The target is a predicted nucleic-acid-binding protein from Devosia that contains a PIN domain.

Target sequence: MLGVDTNILVRFLADDDPVQTPLAIRLVGQEANHPYYVGLVVMAETYTVLTRVKKFPADRVISALRMVLRSDVFVVEDADIVREGLEDCERLGCGLADAIIARSHVARGCRATATFDIRAQRLDAMIAVEDCL

Starting nanobody, numbered sequentially along the chain: QVQLVETGGGLVQAGGSLRLSCAASGNTSGIFTMGWFRQAPGKQRELVAAINVLGTEKYADSVKGRFTISRDNTKGSVYLQMNSLKPEDTAVYYCAASSASRRVGGETYWGRGTQVTVSS

In silico complex, binder last:
């Protein structure tokens, strides 16, 4: 099983490079390699790059990553955490990385995650450092 | 397997407008790009417009500023708003959906087509 890096997924979804996007499309289309593995880090990085670097609207990025989760072309690490994390992004306006951190820590038995990040604290399982002292 | 069904074709006067719709059904899980092609009698099938899951649009030069493509990712539907129609736009219009599978470059699914006729 072959994995794909963040830049492969970004070129494929964004169609933003006249040289690399055709190559990414050809790779993803190779049925003999299906499914491709996509790690948690890759999903989180892809969200950040598409929303903050490429400036796509968050609702479009969420929709595109939901299609990656539904596709038989890809197998996503901890797909349920990612799916729920995308719901958090949609509901709360948080980043996917923060949602994955919060949910993966709870899945491992943490009661919450301490953070200095005010925006991340929109997540129920993210709490202020001051509240843990 | 994906099935594509076009609606909205017909006869229209030059300068008029039409809206084409395409509904996708079946296993749409690998469909990341959708679009419209057209074929006039005696000519090759040509790209009219395409749109991906992020909403990035591409247009043939001959239709830029007159045609607008849009997509509903939830329904798997794609639309083509055609304004300021010309007799040269007369063709069979095909909905197309590109899959990321099958062979190098993926697989394209085609609808049966809908006739658009623009009279002078």
């Amino acid at each position: 099983m072959l994995g794909v890096d963040t830049n492969i997924l970004v070129r494929f979804l964004a169609d933003d490079d006249p040289v690399q996007t055709p190559l990414a499309i050809r790779l993803v289309g190779q049925e003999a390699n299906h499914p491709y593995y996509v790690g948690l880090v890759v999903m989180a990085e892809t969200y950040t790059v598409l929303t903050r670097v490429k400036k796509f609207p968050a609702d479009r990025v969420i929709s595109a990553l939901r299609m990656v989760l539904r596709s038989d072309v890809f197998v996503v690490e901890d797909a349920d955490i990612v799916r729920e994390g995308l719901e958090d992004c949609e509901r709360l306006g948080c980043g996917l990385a923060d949602a994955i951190i919060a949910r993966s820590h709870v899945a491992r038995g943490c009661r919450a995650t301490a953070t200095f990040d005010i925006r991340a604290q929109r997540l129920d399982a993210m709490i202020a450092v001051e509240d843990c002292l | 397997q994906v099935q594509l069904v076009e609606t909205g074709g017909g006869l229209v006067q030059a300068g008029g407008s039409l809206r084409l719709s395409c509904a996708a059904s079946g296993n749409t899980s690998g469909i990341f790009t959708m679009g419209w092609f057209r074929q006039a009698p005696g000519k090759q099938r040509e790209l009219v417009a395409a749109i991906n899951v992020l909403g990035t649009e591409k247009y043939a030069d001959s239709v830029k500023g007159r045609f607008t493509i849009s997509r509903d990712n939830t329904k798997g539907s794609v639309y083509l708003q055609m304004n300021s129609l010309k007799p040269e736009d007369t063709a069979v219009y095909y909905c197309a959906a590109s899959s990321a599978s099958r062979r190098v470059g993926g697989e394209t699914y085609w609808g049966r087509g809908t006739q658009v006729t623009v009279s002078s």

All structures and outcomes here are computed predictions, and real binding may differ.

The first variant, S99L in the binder's CDR3, improves predicted binding. The contacts do not explain why: neither serine nor leucine touches the target steadily in these structures, and the salt bridge from binder Lys58 to target Asp15 disappears. This variant becomes the baseline, the design on which further swaps are made.

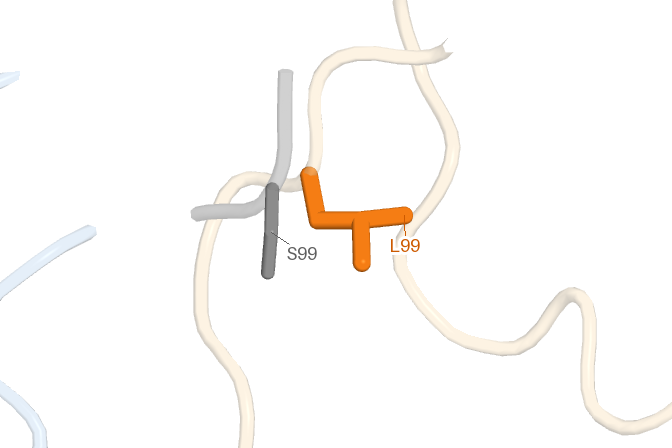
S99L, with no target residue near enough to draw; close-ups show the old side chain in gray, the new in orange and target residues in blue. Dashes in these pictures mark polar contacts in a single prediction; some don't hold up in repeat predictions, and the text doesn't count them.

G30N, in CDR1, brings a predicted gain. Glycine only grazes target Ser71, whereas asparagine hydrogen-bonds to Ser71, Asp72 and the backbone of Asp72. An amide can both donate and accept hydrogen bonds, which probably suits this polar target loop. The salt bridge from binder Lys58 also returns, and Asn30 joins the baseline.

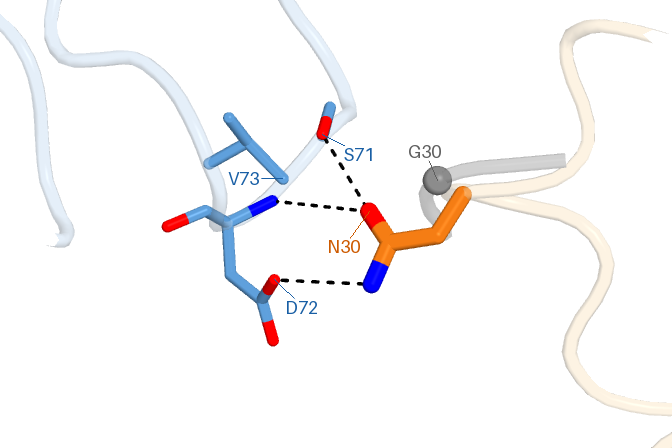
G30N beside target Ser71, Asp72 and Val73.

T28S+L54F is expected to be a much weaker binder, and it cannot be placed reliably on the target. In the baseline, binder Thr28 only brushes target Met67, while Leu54 in CDR2 nestles among target Leu13, Ala14, Leu50, Phe56, Arg60, Val61 and Ala64. A rigid ring may be too bulky for that largely hydrophobic pocket, although the two swaps are not tested separately. Both are dropped.

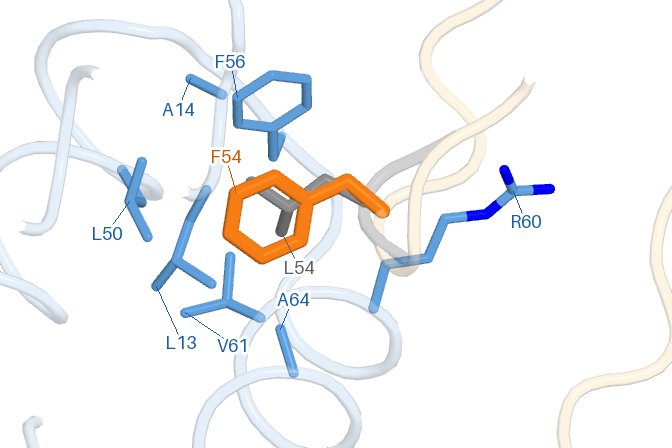
L54F among target Leu13, Ala14, Leu50, Phe56, Arg60, Val61 and Ala64.

With G105Y in CDR3, predicted binding is essentially unchanged. Tyrosine rests against target Gly29 and Glu31, where glycine hardly reaches Gly29. Added contact is not automatically useful, and the baseline keeps its glycine.

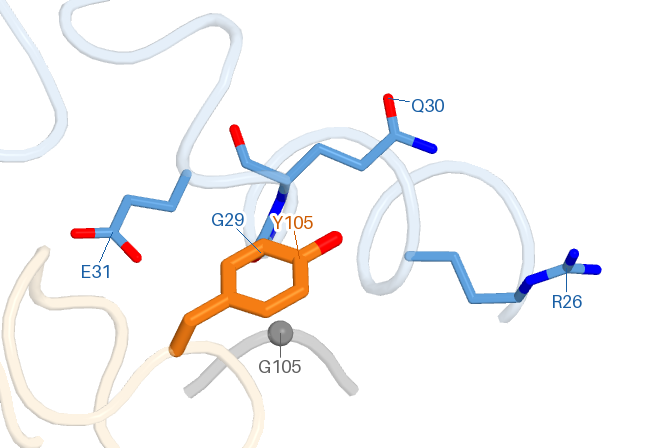
G105Y near target Arg26, Gly29, Gln30 and Glu31.

L54R causes a large predicted loss. No dependable arrangement of the complex emerges, so there are no new contacts to inspect. The likely problem is that leucine's hydrophobic pocket would have to accept a long, charged side chain, which is costly to strip of water. This single swap shows that binder position 54 is sensitive in its own right, and leucine stays.

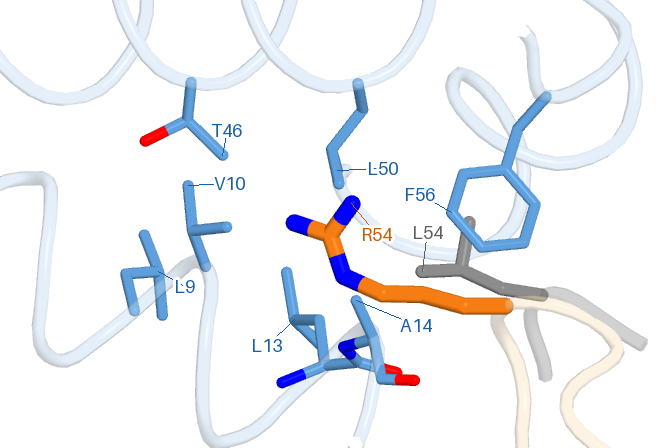
L54R laid onto the earlier design's pose, with target residues including Leu13, Ala14, Leu50 and Phe56.

N52Q+L54K+T56K+L99E is predicted to bind far worse, with no trustworthy pose. In the baseline, binder Asn52 and Thr56 hydrogen-bond to the backbones of target Leu13 and Ala14, respectively. Binder Leu54 occupies its pocket, and Leu99 now lies against target Phe12 and Val28. Putting charges at two hydrophobic contacts is a plausible cause, especially given L54R, but the four effects cannot be separated. None of the swaps is kept.

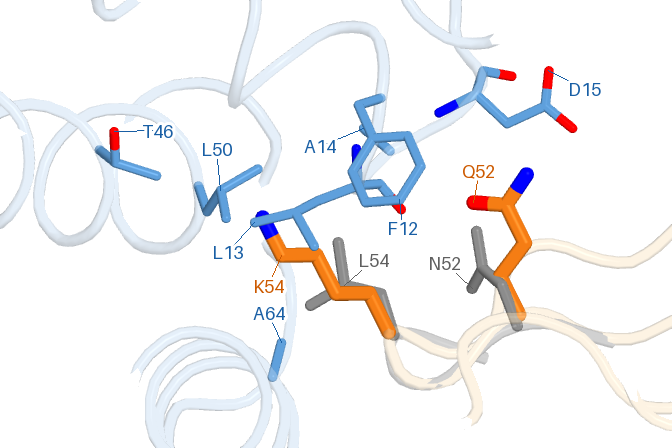
L54K and N52Q laid onto the earlier design's pose, with target residues including Leu13, Ala14, Asp15 and Leu50.

L99I leaves predicted binding about the same. Leucine sits against target Phe12 and Val28, while isoleucine, which branches closer to the backbone, only skims these two and Val73. Close packing here seems dispensable, at least between similar hydrophobic residues. The baseline retains Leu99.

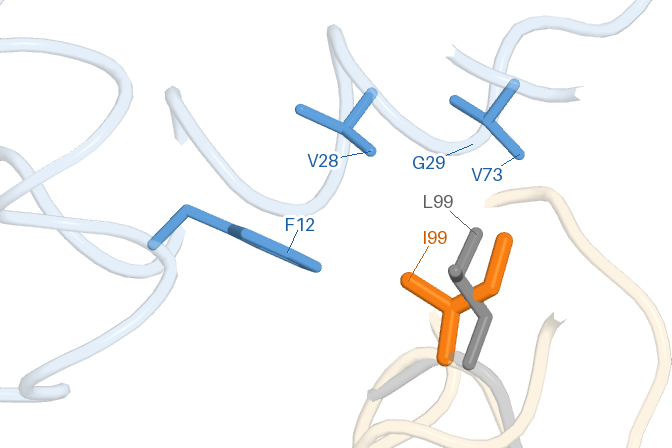
L99I near target Phe12, Val28, Gly29 and Val73.

Predicted binding is reduced by T28I+N30G. Binder position 28 gives up a faint contact with target Met67, and glycine at 30 forfeits the hydrogen bonds to target Ser71 and Asp72. Because G30N helps on its own, its reversal is the likelier cause. The baseline stands.

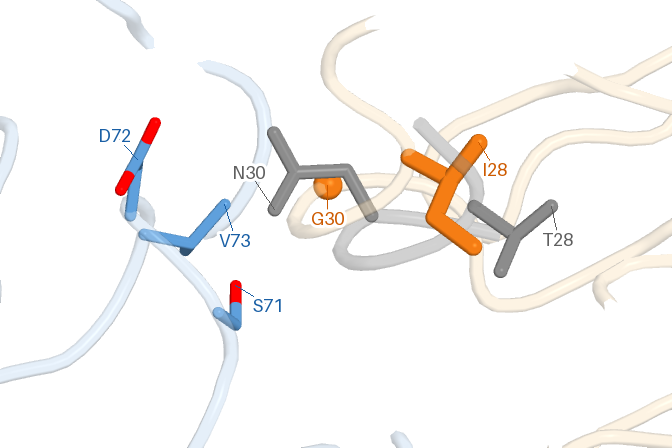
N30G and T28I with target Ser71, Asp72 and Val73.

T56I, in CDR2, makes no appreciable difference to predicted binding. Threonine's hydrogen bond to the backbone of target Ala14 gives way to nonpolar contact with target Ala14 and Phe56. The two kinds of interaction may be worth about the same, and the swap is not adopted.

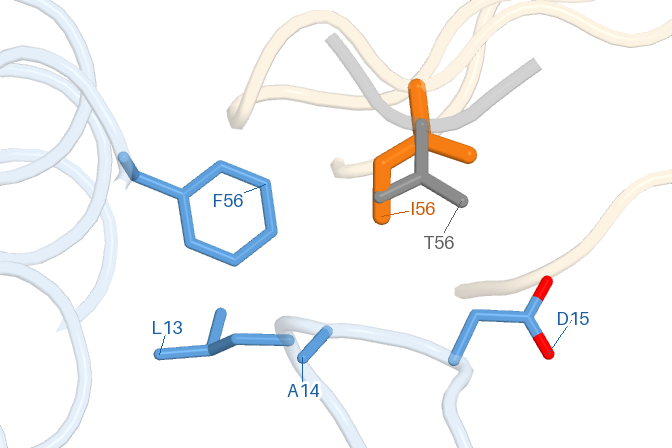
T56I beside target Leu13, Ala14, Asp15 and Phe56.

The CDR1 variant F32L is expected to be a weaker binder. Phenylalanine spans target Phe12, Leu13, Met67, Val68 and Ser71, but leucine reaches only Phe12 and Met67. Binder Asn30 also loses its bond to the backbone of target Asp72, although the backbone of binder Arg71 gains one to target Arg60. The broad ring appears to cover this mostly helical, hydrophobic patch better, so Phe32 remains.

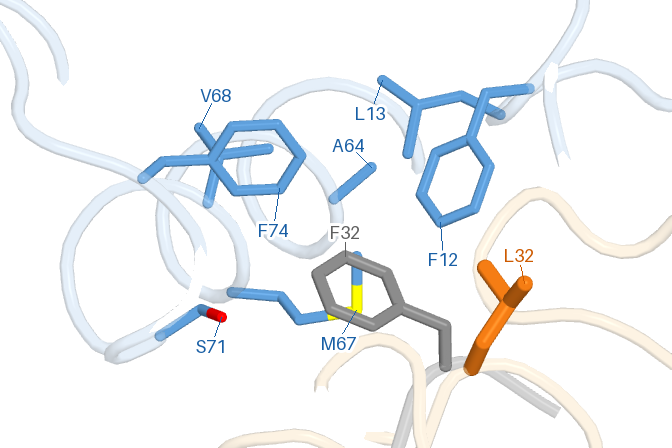
F32L against target residues including Phe12, Leu13, Met67, Val68 and Ser71.

V53G, in CDR2, gives a predicted loss. Valine leans on the target helix at Ser63 and Ala64, whereas glycine merely grazes Arg60. Binder Phe32 trades target Phe12 and Ser71 for Ala64, and binder Val104 leaves target Arg26. Removing the side chain probably costs packing and loosens the loop, shifting how the binder sits. Valine is kept.

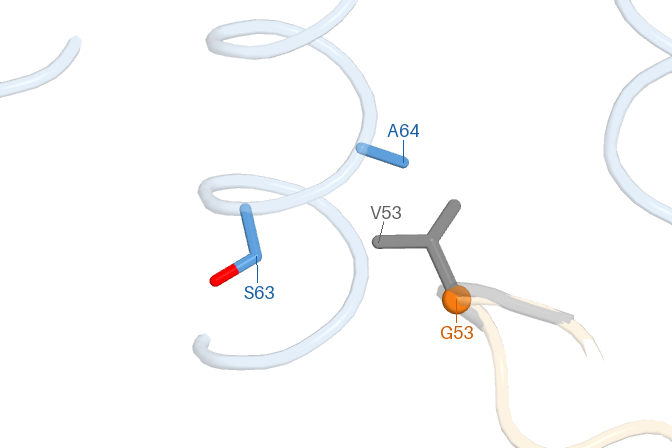
V53G next to target Ser63 and Ala64.

T56V+A100S is predicted to bind better and becomes the baseline. Binder Val56 exchanges threonine's hydrogen bond for packing against target Ala14 and Phe56, while Ser100 in CDR3 touches target Ile25 just as alanine does. It is tempting to credit the valine, but T56I makes the same contacts without a gain. Valine's smaller size, the serine or both could be responsible.

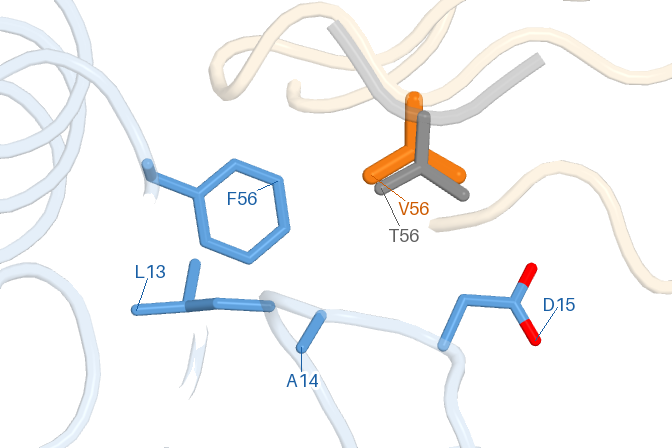
T56V beside target Leu13, Ala14, Asp15 and Phe56.

T28I+E57I+S101G+E107Y is expected to be a stronger binder, and all four swaps are carried forward. Their own contacts explain little: binder residue 28 still just brushes target Met67, residues 57 and 107 have no steady contact before or after, and residue 101 loses a light touch on target Asp15. Elsewhere, binder Ser29 settles against target Arg70 and binder Arg102 leaves target Pro22. The benefit may be indirect, through loop shape or the removal of two negative charges.

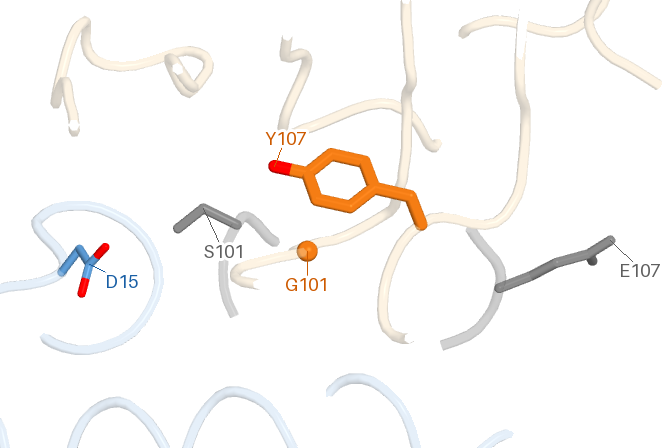
S101G and E107Y with target Asp15.

With N30G+V53A+G55L+S100G, predicted binding is reduced. Binder Gly30 again lacks the hydrogen bonds to target Ser71 and Asp72, and binder Val56 parts from target Ala14. Ala53 preserves valine's contacts with target Ala64 and Met67, and Leu55 presses on target Arg60, which glycine scarcely reaches. Gly100 replaces packing against target Phe12 and Ile25 with a backbone hydrogen bond to target Gly29. Losing Asn30 is the leading suspect, though the other swaps may contribute, and all are discarded.

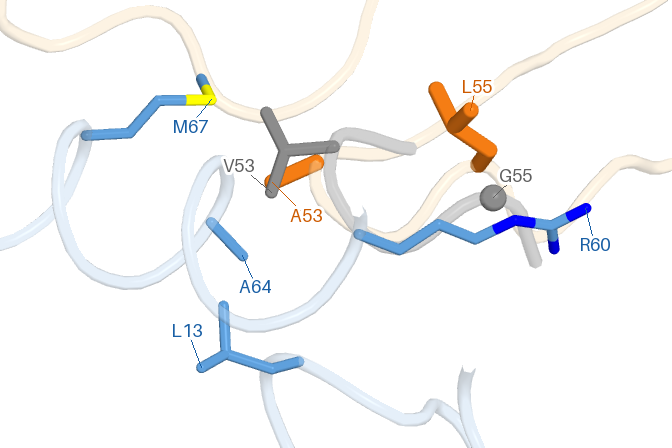
V53A and G55L near target Leu13, Arg60, Ala64 and Met67.

R103L+V104L, in CDR3, is predicted to bind worse. Neither original residue holds a steady contact in the baseline, nor does the new Leu104. The backbone of binder Leu103 bonds to target Asp15, and that of Gly101 to the backbone of target Phe12. Meanwhile binder Leu54 loses target Arg60, and Val56 loses target Ala14. The new CDR3 contacts may come at the expense of CDR2, and the baseline is retained.

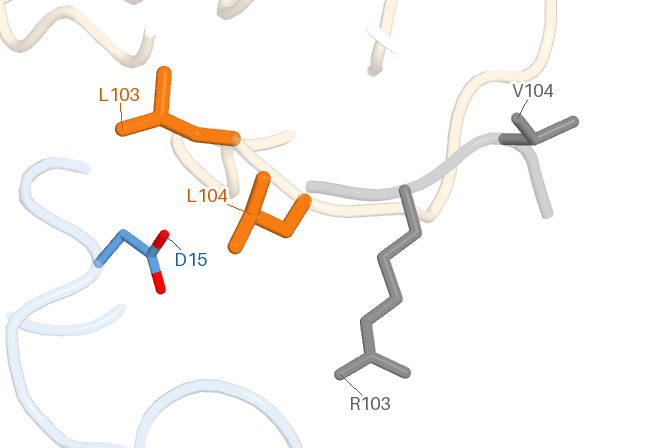
V104L and R103L near target Asp15, with the old binder laid onto the new pose.

G106P results in a predicted loss, although neither residue at this CDR3 position steadily touches the target. Binder Arg103 gains hydrogen bonds and a salt bridge to target Asp15, but binder Phe32, Leu54 and Val56 lose target Val68, Arg60 and Ala14, respectively. Proline restricts the backbone and may reshape the loop enough to disturb the central packing. Glycine stays.

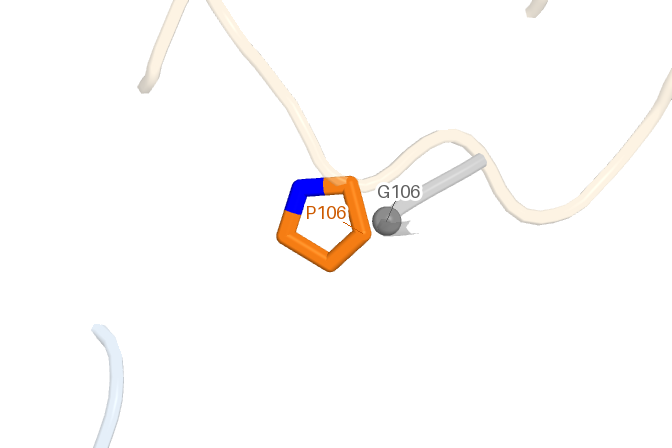
G106P, with no target residue near enough to draw.

The best design overall therefore carries T28I+G30N+T56V+E57I+S99L+A100S+S101G+E107Y. It is predicted to bind far better than the starting nanobody, and its interface is modelled with confidence.

Final sequence: QVQLVETGGGLVQAGGSLRLSCAASGNISNIFTMGWFRQAPGKQRELVAAINVLGVIKYADSVKGRFTISRDNTKGSVYLQMNSLKPEDTAVYYCAASLSGRRVGGYTYWGRGTQVTVSS

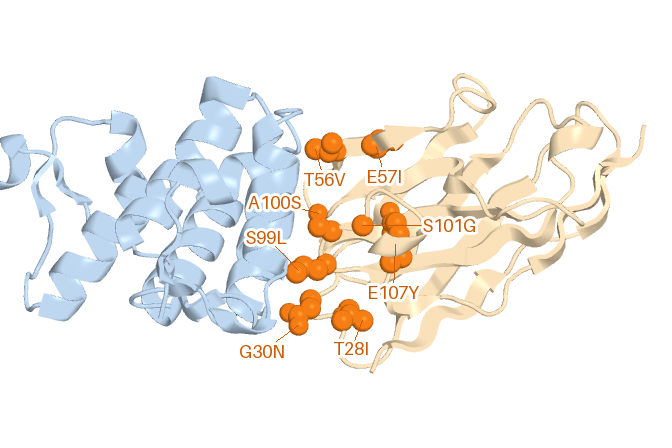
The whole final complex, with the target in pale blue, the binder in pale orange and the side chains that differ from the start as orange spheres.

For this target, the predictions favor a hydrophobic center built from CDR1 and CDR2. That means leucine at binder position 54 in the pocket around target Leu13, Leu50 and Val61, an aromatic ring at 32 across target Phe12, Leu13, Met67 and Val68, and a small nonpolar side chain such as valine at 53. Beside this center, they favor asparagine at 30, hydrogen-bonded to target Ser71 and Asp72.

Binder Val56, Leu99 and Ser100 add packing, with some latitude at 56 and 99. The best design also has hydrogen bonds from binder Asn52 and Asn73 to target Leu13 and Ser63, and salt bridges from binder Lys58 and Arg102 to target Asp15, though none of these four binder residues is tested alone.

The predictions argue against a positive charge, and probably a bulky ring, at 54, as well as leucine at 32, glycine at 30 or 53, and proline at 106. Extra CDR3 contacts are not favored when they come with a loss of central packing.